A binder for the TerB family tellurite resistance protein of Maribacter sp. faces a chemically mixed site, where helices and adjoining loops present leucine, isoleucine and tryptophan side chains among lysines and other polar groups. The problem is to cover nonpolar surface without stripping water from charges that then find no partner.

Target sequence: MENIKEKLHHNLGKLFYAVAMADKKIEVEEITVFKTEIRNRWGDPDVKQNELAVKGHHEIINVFTQLQAITAESDSCFNEFSEFYNEHKNLFSTDIKKRIWNTAQAIALSFAHKNKSELILLAKLKILLEK

Starting design, a helical minibinder of 93 residues: SEEERELREAKKELKALLKEIFKEVGDPERIAAIVETLIELLERMIDDIEDDDDGDDDERRRLYRFYEELKEIAKELYGEYIEELRRRERRRR

Backbone model:
Amino acid sequence: MENIKEKLHHNLGKLFYAVAMADKKIEVEEITVFKTEIRNRWGDPDVKQNELAVKGHHEIINVFTQLQAITAESDSCFNEFSEFYNEHKNLFSTDIKKRIWNTAQAIALSFAHKNKSELILLAKLKILLEK
Amino acid sequence: SEEERELREAKKELKALLKEIFKEVGDPERIAAIVETLIELLERMIDDIEDDDDGDDDERRRLYRFYEELKEIAKELYGEYIEELRRRERRRR
């Protein structure tokens, strides 16, 4: 459980980086917004929440920071998440899928300075999560 | 201009993506859920533009138009899909 929870959060870091990097740029101010969104949705809960969602924010942010430091390609990171999703569908309950989708939307809305790349990536994510 | 090119390309990509989904996903209920979600996303992006107090008015207007046009394309393609399903159902009577 704990090893797979860490893998889940690791791969969520790839996904959320892919969303943030969809327009090929991440501004310094946007990194702070990203961290806030991740802490709010994957951090310490105010109420009881899904165990897989709790305290994931450290790993998610760590992976994001590593990928940003090497300027990883958005599409590559999305594909890595997609492979993980397809191999581990049992981890992705309805509650986890909703949380992932809401987080991706919040990131995209916070970074809403490009229309095309952002929207297409979210559409691909929605399709993936409905498979 | 570059912005006009980006809009044209985004429209083409969204059309291609939706047409691919219509062909690969054989379940009308899943297609409806995907399309409704995309429309809701576009509406949220529009609402975010309207709430942005420090944005450039020209860019805000272009983004608003861009999201509205994509929303209308999604509705149009979905409507065409639904009409095709209804046409097939009538012929099977």
């Amino acid at each position: 459980m704990e090893n797979i929870k860490e893998k889940l959060h690791h791969n969520l870091g790839k996904l959320f980086y892919a969303v943030a990097m969809a327009d090929k740029k991440i501004e310094v101010e946007e990194i702070t917004v990203f961290k806030t969104e991740i802490r709010n949705r994957w951090g310490d809960p105010d109420v009881k929440q899904n165990e897989l969602a709790v305290k994931g924010h450290h790993e998610i942010i760590n992976v994001f920071t590593q990928l940003q430091a090497i300027t990883a390609e958005s599409d590559s990171c999305f594909n890595e998440f997609s492979e993980f999703y397809n191999e581990h569908k049992n981890l992705f309950s309805t509650d986890i899928k909703k949380r992932i989708w809401n987080t991706a939307q919040a990131i995209a809305l916070s970074f809403a300075h490009k229309n095309k790349s952002e929207l297409i990536l979210l559409a691909k994510l929605k399709i993936l999560l409905e498979k | 201009s570059e912005e006009e090119r980006e809009l044209r390309e985004a429209k083409k990509e969204l059309k291609a993506l939706l047409k691919e989904i219509f062909k690969e996903v054989g379940d009308p209920e899943r297609i409806a859920a995907i399309v409704e979600t995309l429309i809701e996303l576009l509406e949220r992006m529009i609402d975010d533009i309207e709430d942005d107090d420090d944005g450039d008015d020209d860019e805000r207007r272009r983004l608003y138009r861009f999201y509205e046009e994509l929303k209308e394309i999604a509705k149009e393609l979905y409507g065409e899909y639904i009409e095709e399903l209804r046409r097939r159902e009538r012929r099977r009577r």

All structures and effects described here come from computation, not from experiment. Each design adds a mutation to the best sequence so far, called the reference. Residues numbered above 100 belong to the target, and all others named belong to the binder.

With L41Y included, the binder is predicted to underperform the reference. Leu41, on binder helix 2, lies against target Gln105, Leu119 and Leu122, whereas the tyrosine design has no reliably modelled placement. A rigid ring with a polar tip may fit poorly between the two target leucines.

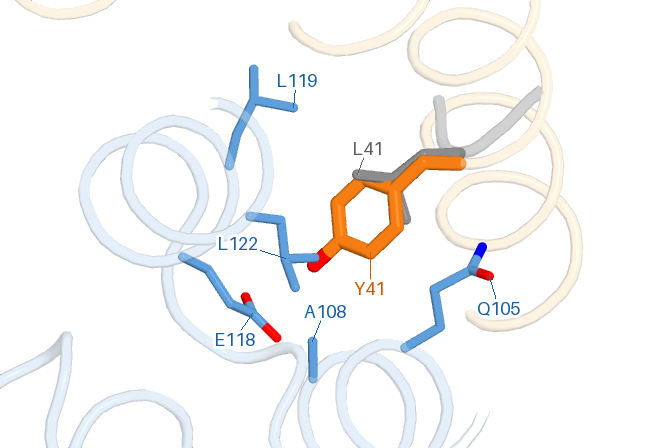
L41Y, overlaid on the reference pose, is shown near target Gln105, Leu119 and Leu122, with the old side chain gray, the new one orange and target residues blue. Each close-up shows one of several predicted models, with close polar atoms joined by dashes; only those that persist from model to model count as bonds in the text.

The next design carries L41N, and predicted affinity for the target worsens. No dependable binding geometry emerges. Asparagine is close to leucine in size, so the likely cost is placing a polar amide where a hydrocarbon covers target Leu119 and Leu122.

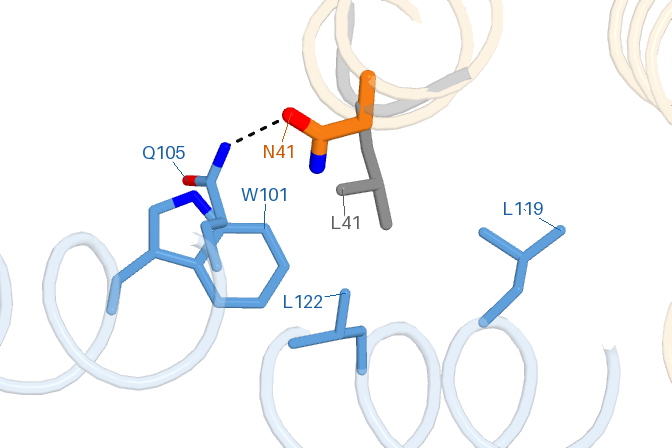
L41N is shown with target Trp101, Gln105, Leu119 and Leu122.

The computed interface for L41W is worse than that of the reference. Tryptophan is largely nonpolar, yet this design also cannot be placed with confidence. Hydrophobicity alone therefore seems insufficient here, and Leu41 stays.

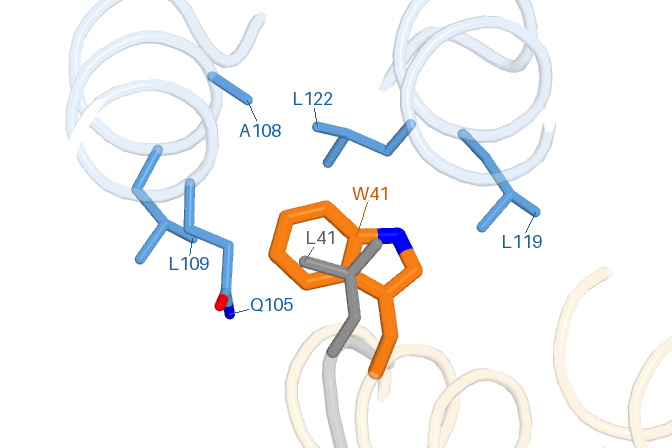
L41W is shown with target Gln105, Leu109, Leu119 and Leu122.

With L63H, the binder is expected to track the reference closely. Leu63, on binder helix 3, makes no consistent contact with the target, while histidine reaches the target loop at Lys114. The added contact brings no clear benefit, and the mutation is not kept.

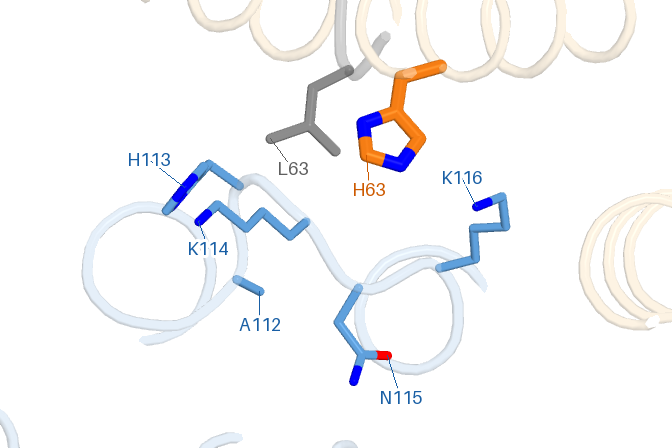
L63H is shown beside the target segment from Ala112 to Lys116.

Another design introduces R30N, and modelled affinity falls. Arg30, on binder helix 2, only grazes target Glu130, but the asparagine design has no reliable placement. So light a contact does not explain the result, although losing the attraction between opposite charges may contribute.

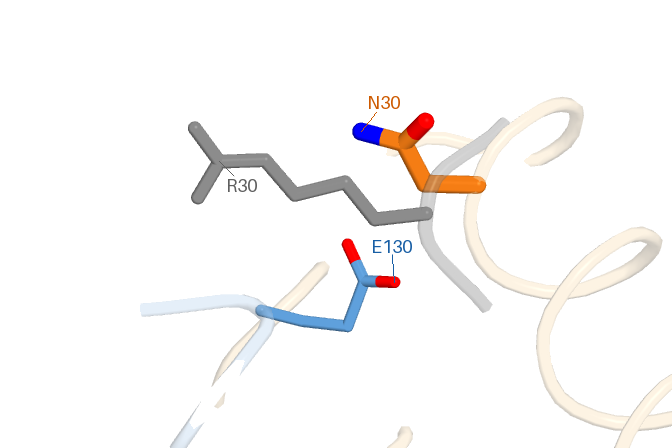
R30N, overlaid on the reference pose, is shown with target Glu130.

The predicted interface for L14M is better than that of the reference. Leu14, on binder helix 1, hardly reaches target Ile120, whereas methionine rests against Leu119, Ile120 and Ala123. Its longer, unbranched side chain probably extends onto nonpolar surface that leucine cannot cover. This design becomes the reference.

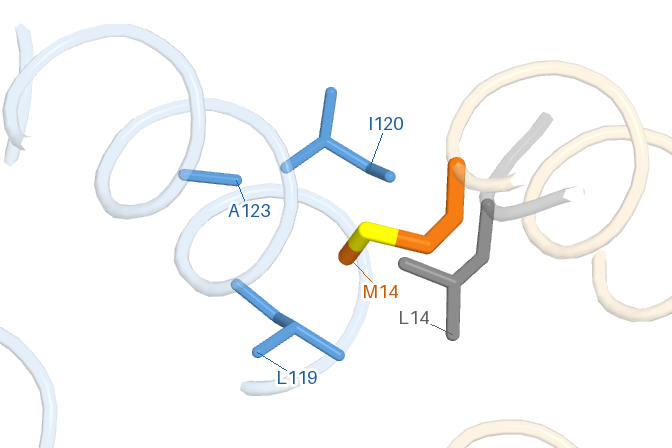
L14M is shown with target Leu119, Ile120 and Ala123.

With L38F added, the binder is predicted to perform about as well as the reference. Leu38, on binder helix 2, sits against target Ala123, and phenylalanine trades this for a glancing contact with Leu119. The ring appears tolerated without adding useful packing, so leucine is retained.

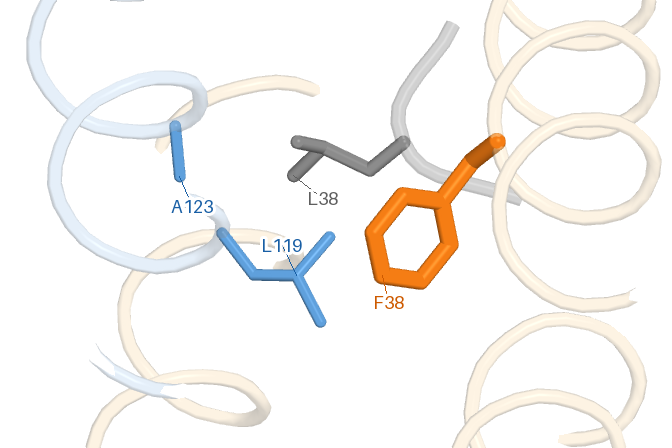
L38F is shown with target Leu119 and Ala123.

The next design carries L63F, and predicted affinity improves greatly. Where Leu63 has no lasting contact, phenylalanine lies against target Lys114. Elsewhere, binder Met45 gains contact with Leu109, Glu59 meets Lys114, and Tyr67 forms a hydrogen bond to the backbone of Asn115, while Met14 loses Leu119. Histidine also reaches Lys114 in an earlier reference without benefit, so the gain may reflect a larger, less polar ring covering the lysine's methylene groups and settling its neighbors against the loop. L63F joins L14M in the reference.

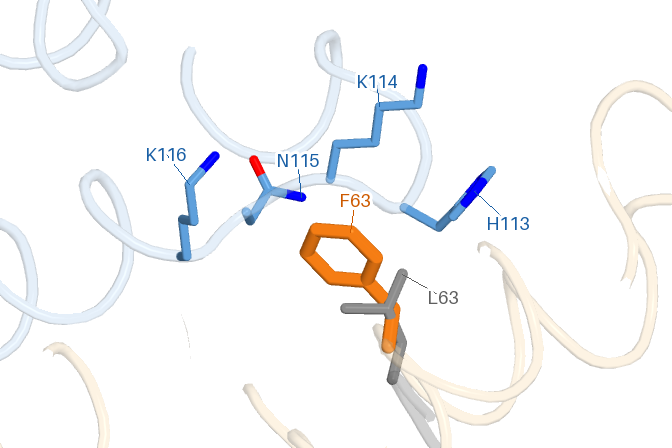
L63F is shown with target His113, Lys114, Asn115 and Lys116.

The computed interface for M45K is far worse than that of the reference. Met45, on binder helix 2, touches target Leu109, Asn115 and Leu119, and the lysine design yields no trustworthy complex. Both side chains are long and flexible, which points to the cost of burying a charge beside leucines.

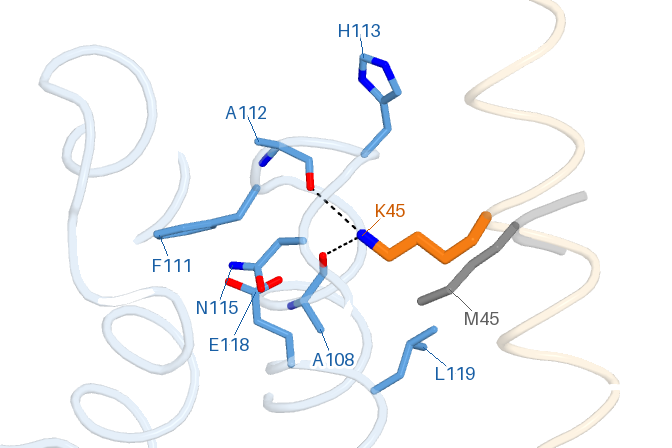
M45K is shown with target Ala108, Asn115, Glu118 and Leu119.

With L41Y in this background, the binder is expected to fall far short of the reference. Leucine still contacts target Gln105, Leu119 and Leu122, and tyrosine again leaves the placement uncertain. The gains elsewhere apparently do not compensate for a ring here.

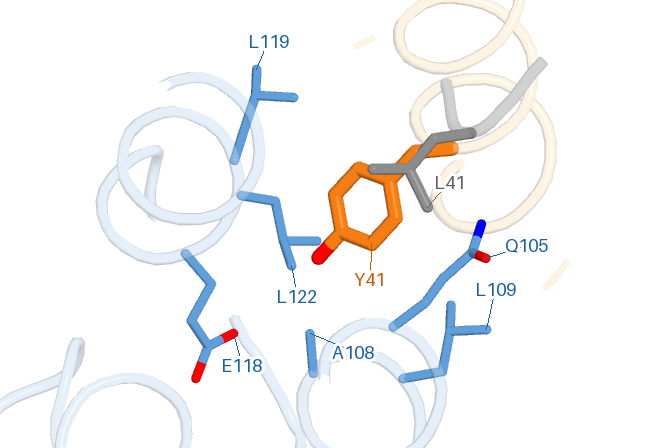
L41Y is shown with target Gln105, Leu109, Leu119 and Leu122.

Another design introduces L41H, and modelled affinity drops sharply. The leucine's packing gives way to no well-defined arrangement. Histidine is smaller than tyrosine, but it is flat and polar, and probably matches the target leucines poorly in both shape and chemistry.

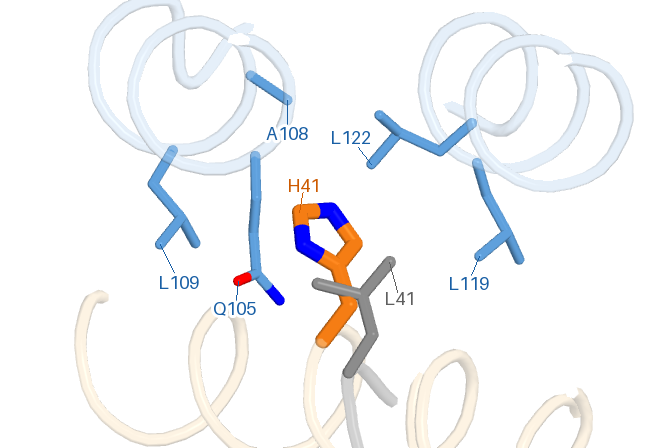
L41H is shown with target Gln105, Ala108, Leu119 and Leu122.

The predicted interface for L7K is much worse than that of the reference. Leu7, early in binder helix 1, rests on target Lys116, and the mutant cannot be positioned reliably. Leucine can cover the hydrocarbon part of that lysine, whereas a second positive charge plausibly repels it.

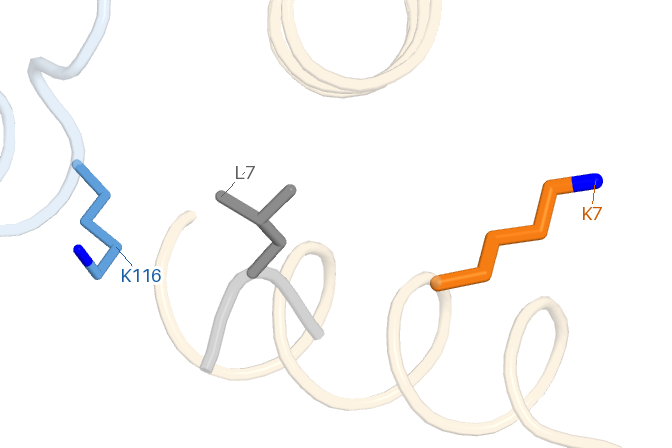
L7K, overlaid on the reference pose, is shown with target Lys116.

With L17F included, the binder is predicted to underperform the reference by a wide margin. Leu17, on binder helix 1, fits against target Ala123, Lys124 and Ile127, while the phenylalanine design finds no convincing placement. The helices may approach too closely here to admit a ring.

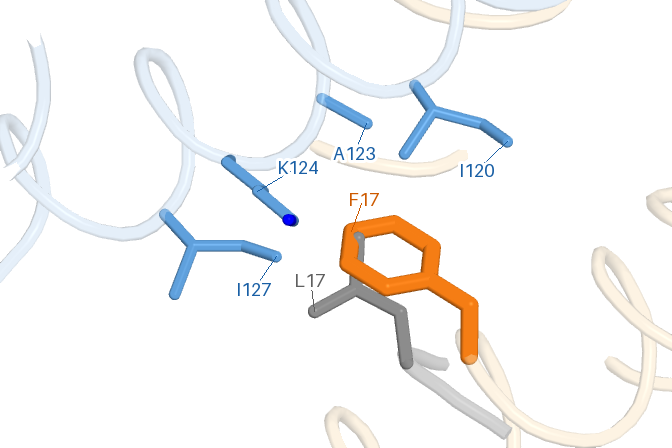
L17F is shown with target Ile120, Ala123, Lys124 and Ile127.

The next design carries T37S, and predicted affinity improves. Thr37, on binder helix 2, contacts target Trp101 and Lys126. Serine keeps both contacts and adds a hydrogen bond to Lys126, perhaps because the hydroxyl orients more freely without the neighboring methyl group. Binder Met14 also regains Leu119, Arg44 meets Leu109, and Asp48 forms a hydrogen bond to His113, so a small shift of the whole interface may contribute. T37S is carried forward with L14M and L63F.

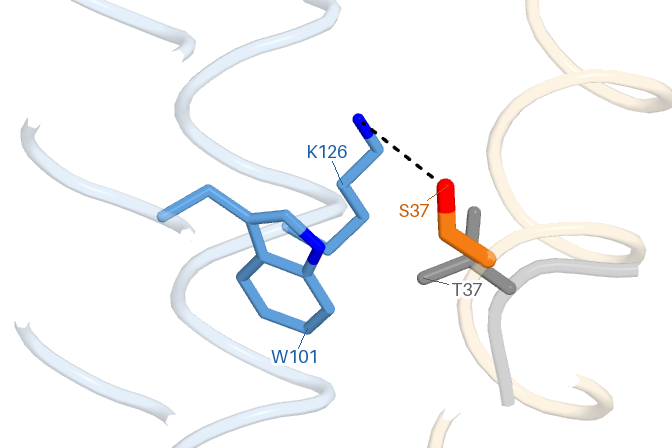
T37S is shown with target Trp101 and Lys126.

The computed interface for M45K is far worse than that of the updated reference. Met45 here lies against target Asn115 and Leu119, while lysine instead touches Leu109 and donates a hydrogen bond to the backbone of Ala108. Binder Leu41 exchanges Gln105 for Leu109, and the hydrogen bonds from Arg44 to Gln105 and from Asp48 to His113 disappear. The new bond presumably cannot repay these losses and the partial burial of a charge.

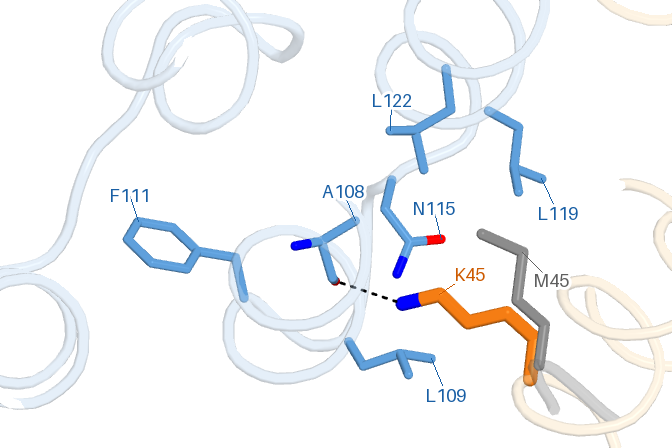
M45K is shown with target Ala108, Leu109, Asn115 and Leu119.

With L41Y added to the same reference, the binder is expected to perform far worse. Tyrosine keeps the leucine's target partners and adds Ala108 and Leu109. However, binder Glu6 and Leu7 both lose contact with target Lys116, and the Glu6 salt bridge goes too. The ring may lever the start of helix 1 away from the target, so that extra local contact comes at a distant cost.

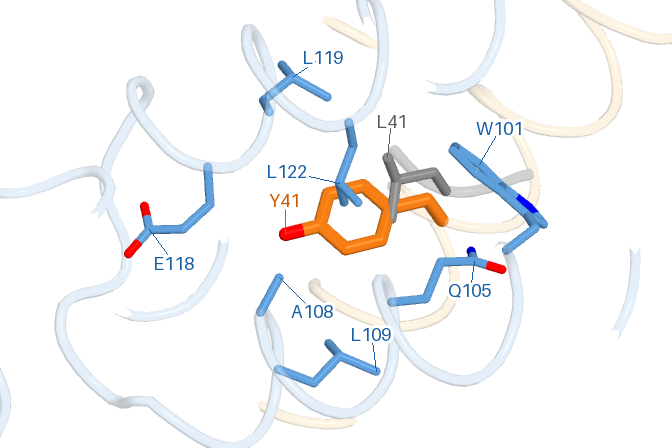
L41Y is shown with target Gln105, Ala108, Leu109, Leu119 and Leu122.

Another design introduces L41W, and modelled affinity worsens greatly. Tryptophan keeps target Leu119 and Leu122, gives up Gln105, and reaches Trp101 and Ala123. Meanwhile binder Leu7 loses Lys116, Met14 loses Leu119, and Ser37 loses Trp101. The bulky indole seems to make room at the expense of other binder side chains, and Leu41 is retained.

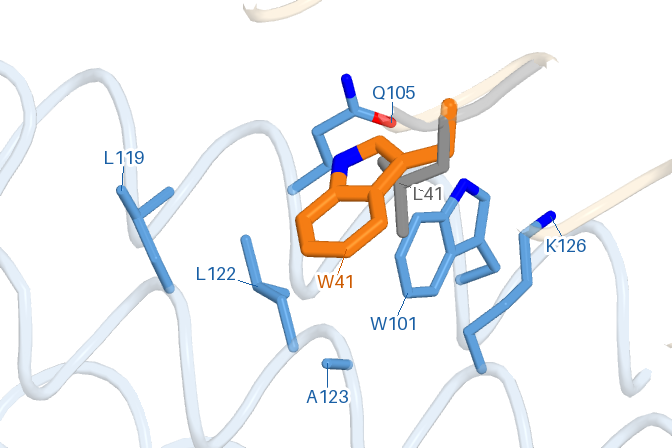
L41W, with the reference binder overlaid on the new pose, is shown with target Trp101, Leu119, Leu122 and Ala123.

The best design overall combines L14M, T37S and L63F. It is predicted to bind far better than the starting design, and its interface is modelled with confidence.

Final sequence: SEEERELREAKKEMKALLKEIFKEVGDPERIAAIVESLIELLERMIDDIEDDDDGDDDERRRFYRFYEELKEIAKELYGEYIEELRRRERRRR

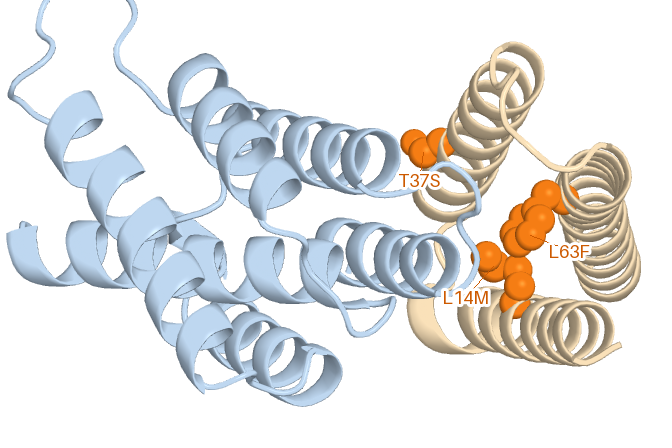
The final complex is shown with the target pale blue, the binder pale orange and the side chains that differ from the start as orange spheres.

For this target, the predictions favor closely fitted nonpolar side chains over Leu119, Ile120, Leu122, Ala123 and Ile127. Binder positions 14 and 45 suit flexible methionines, while positions 17 and 41 suit leucine, which at 41 outperforms every replacement tried. Binder Ile21, Ile34, Leu38, Leu42, Phe66, Tyr67 and Leu70 complete this surface in the model, although only position 38 is varied among them.

At the edges, the predictions favor phenylalanine at 63 against target Lys114, leucine at 7 against Lys116, a serine hydroxyl at 37 for Lys126, and arginine at 30 beside Glu130. Modelled salt bridges from binder Glu6, Glu13, Glu24 and Glu59 engage target Lys116, Lys124, Lys131 and Lys114, respectively, but their contributions are untested. The changes to avoid, by these predictions, are rings or a polar amide at 41, phenylalanine at 17, lysine at 7 or 45, and asparagine at 30.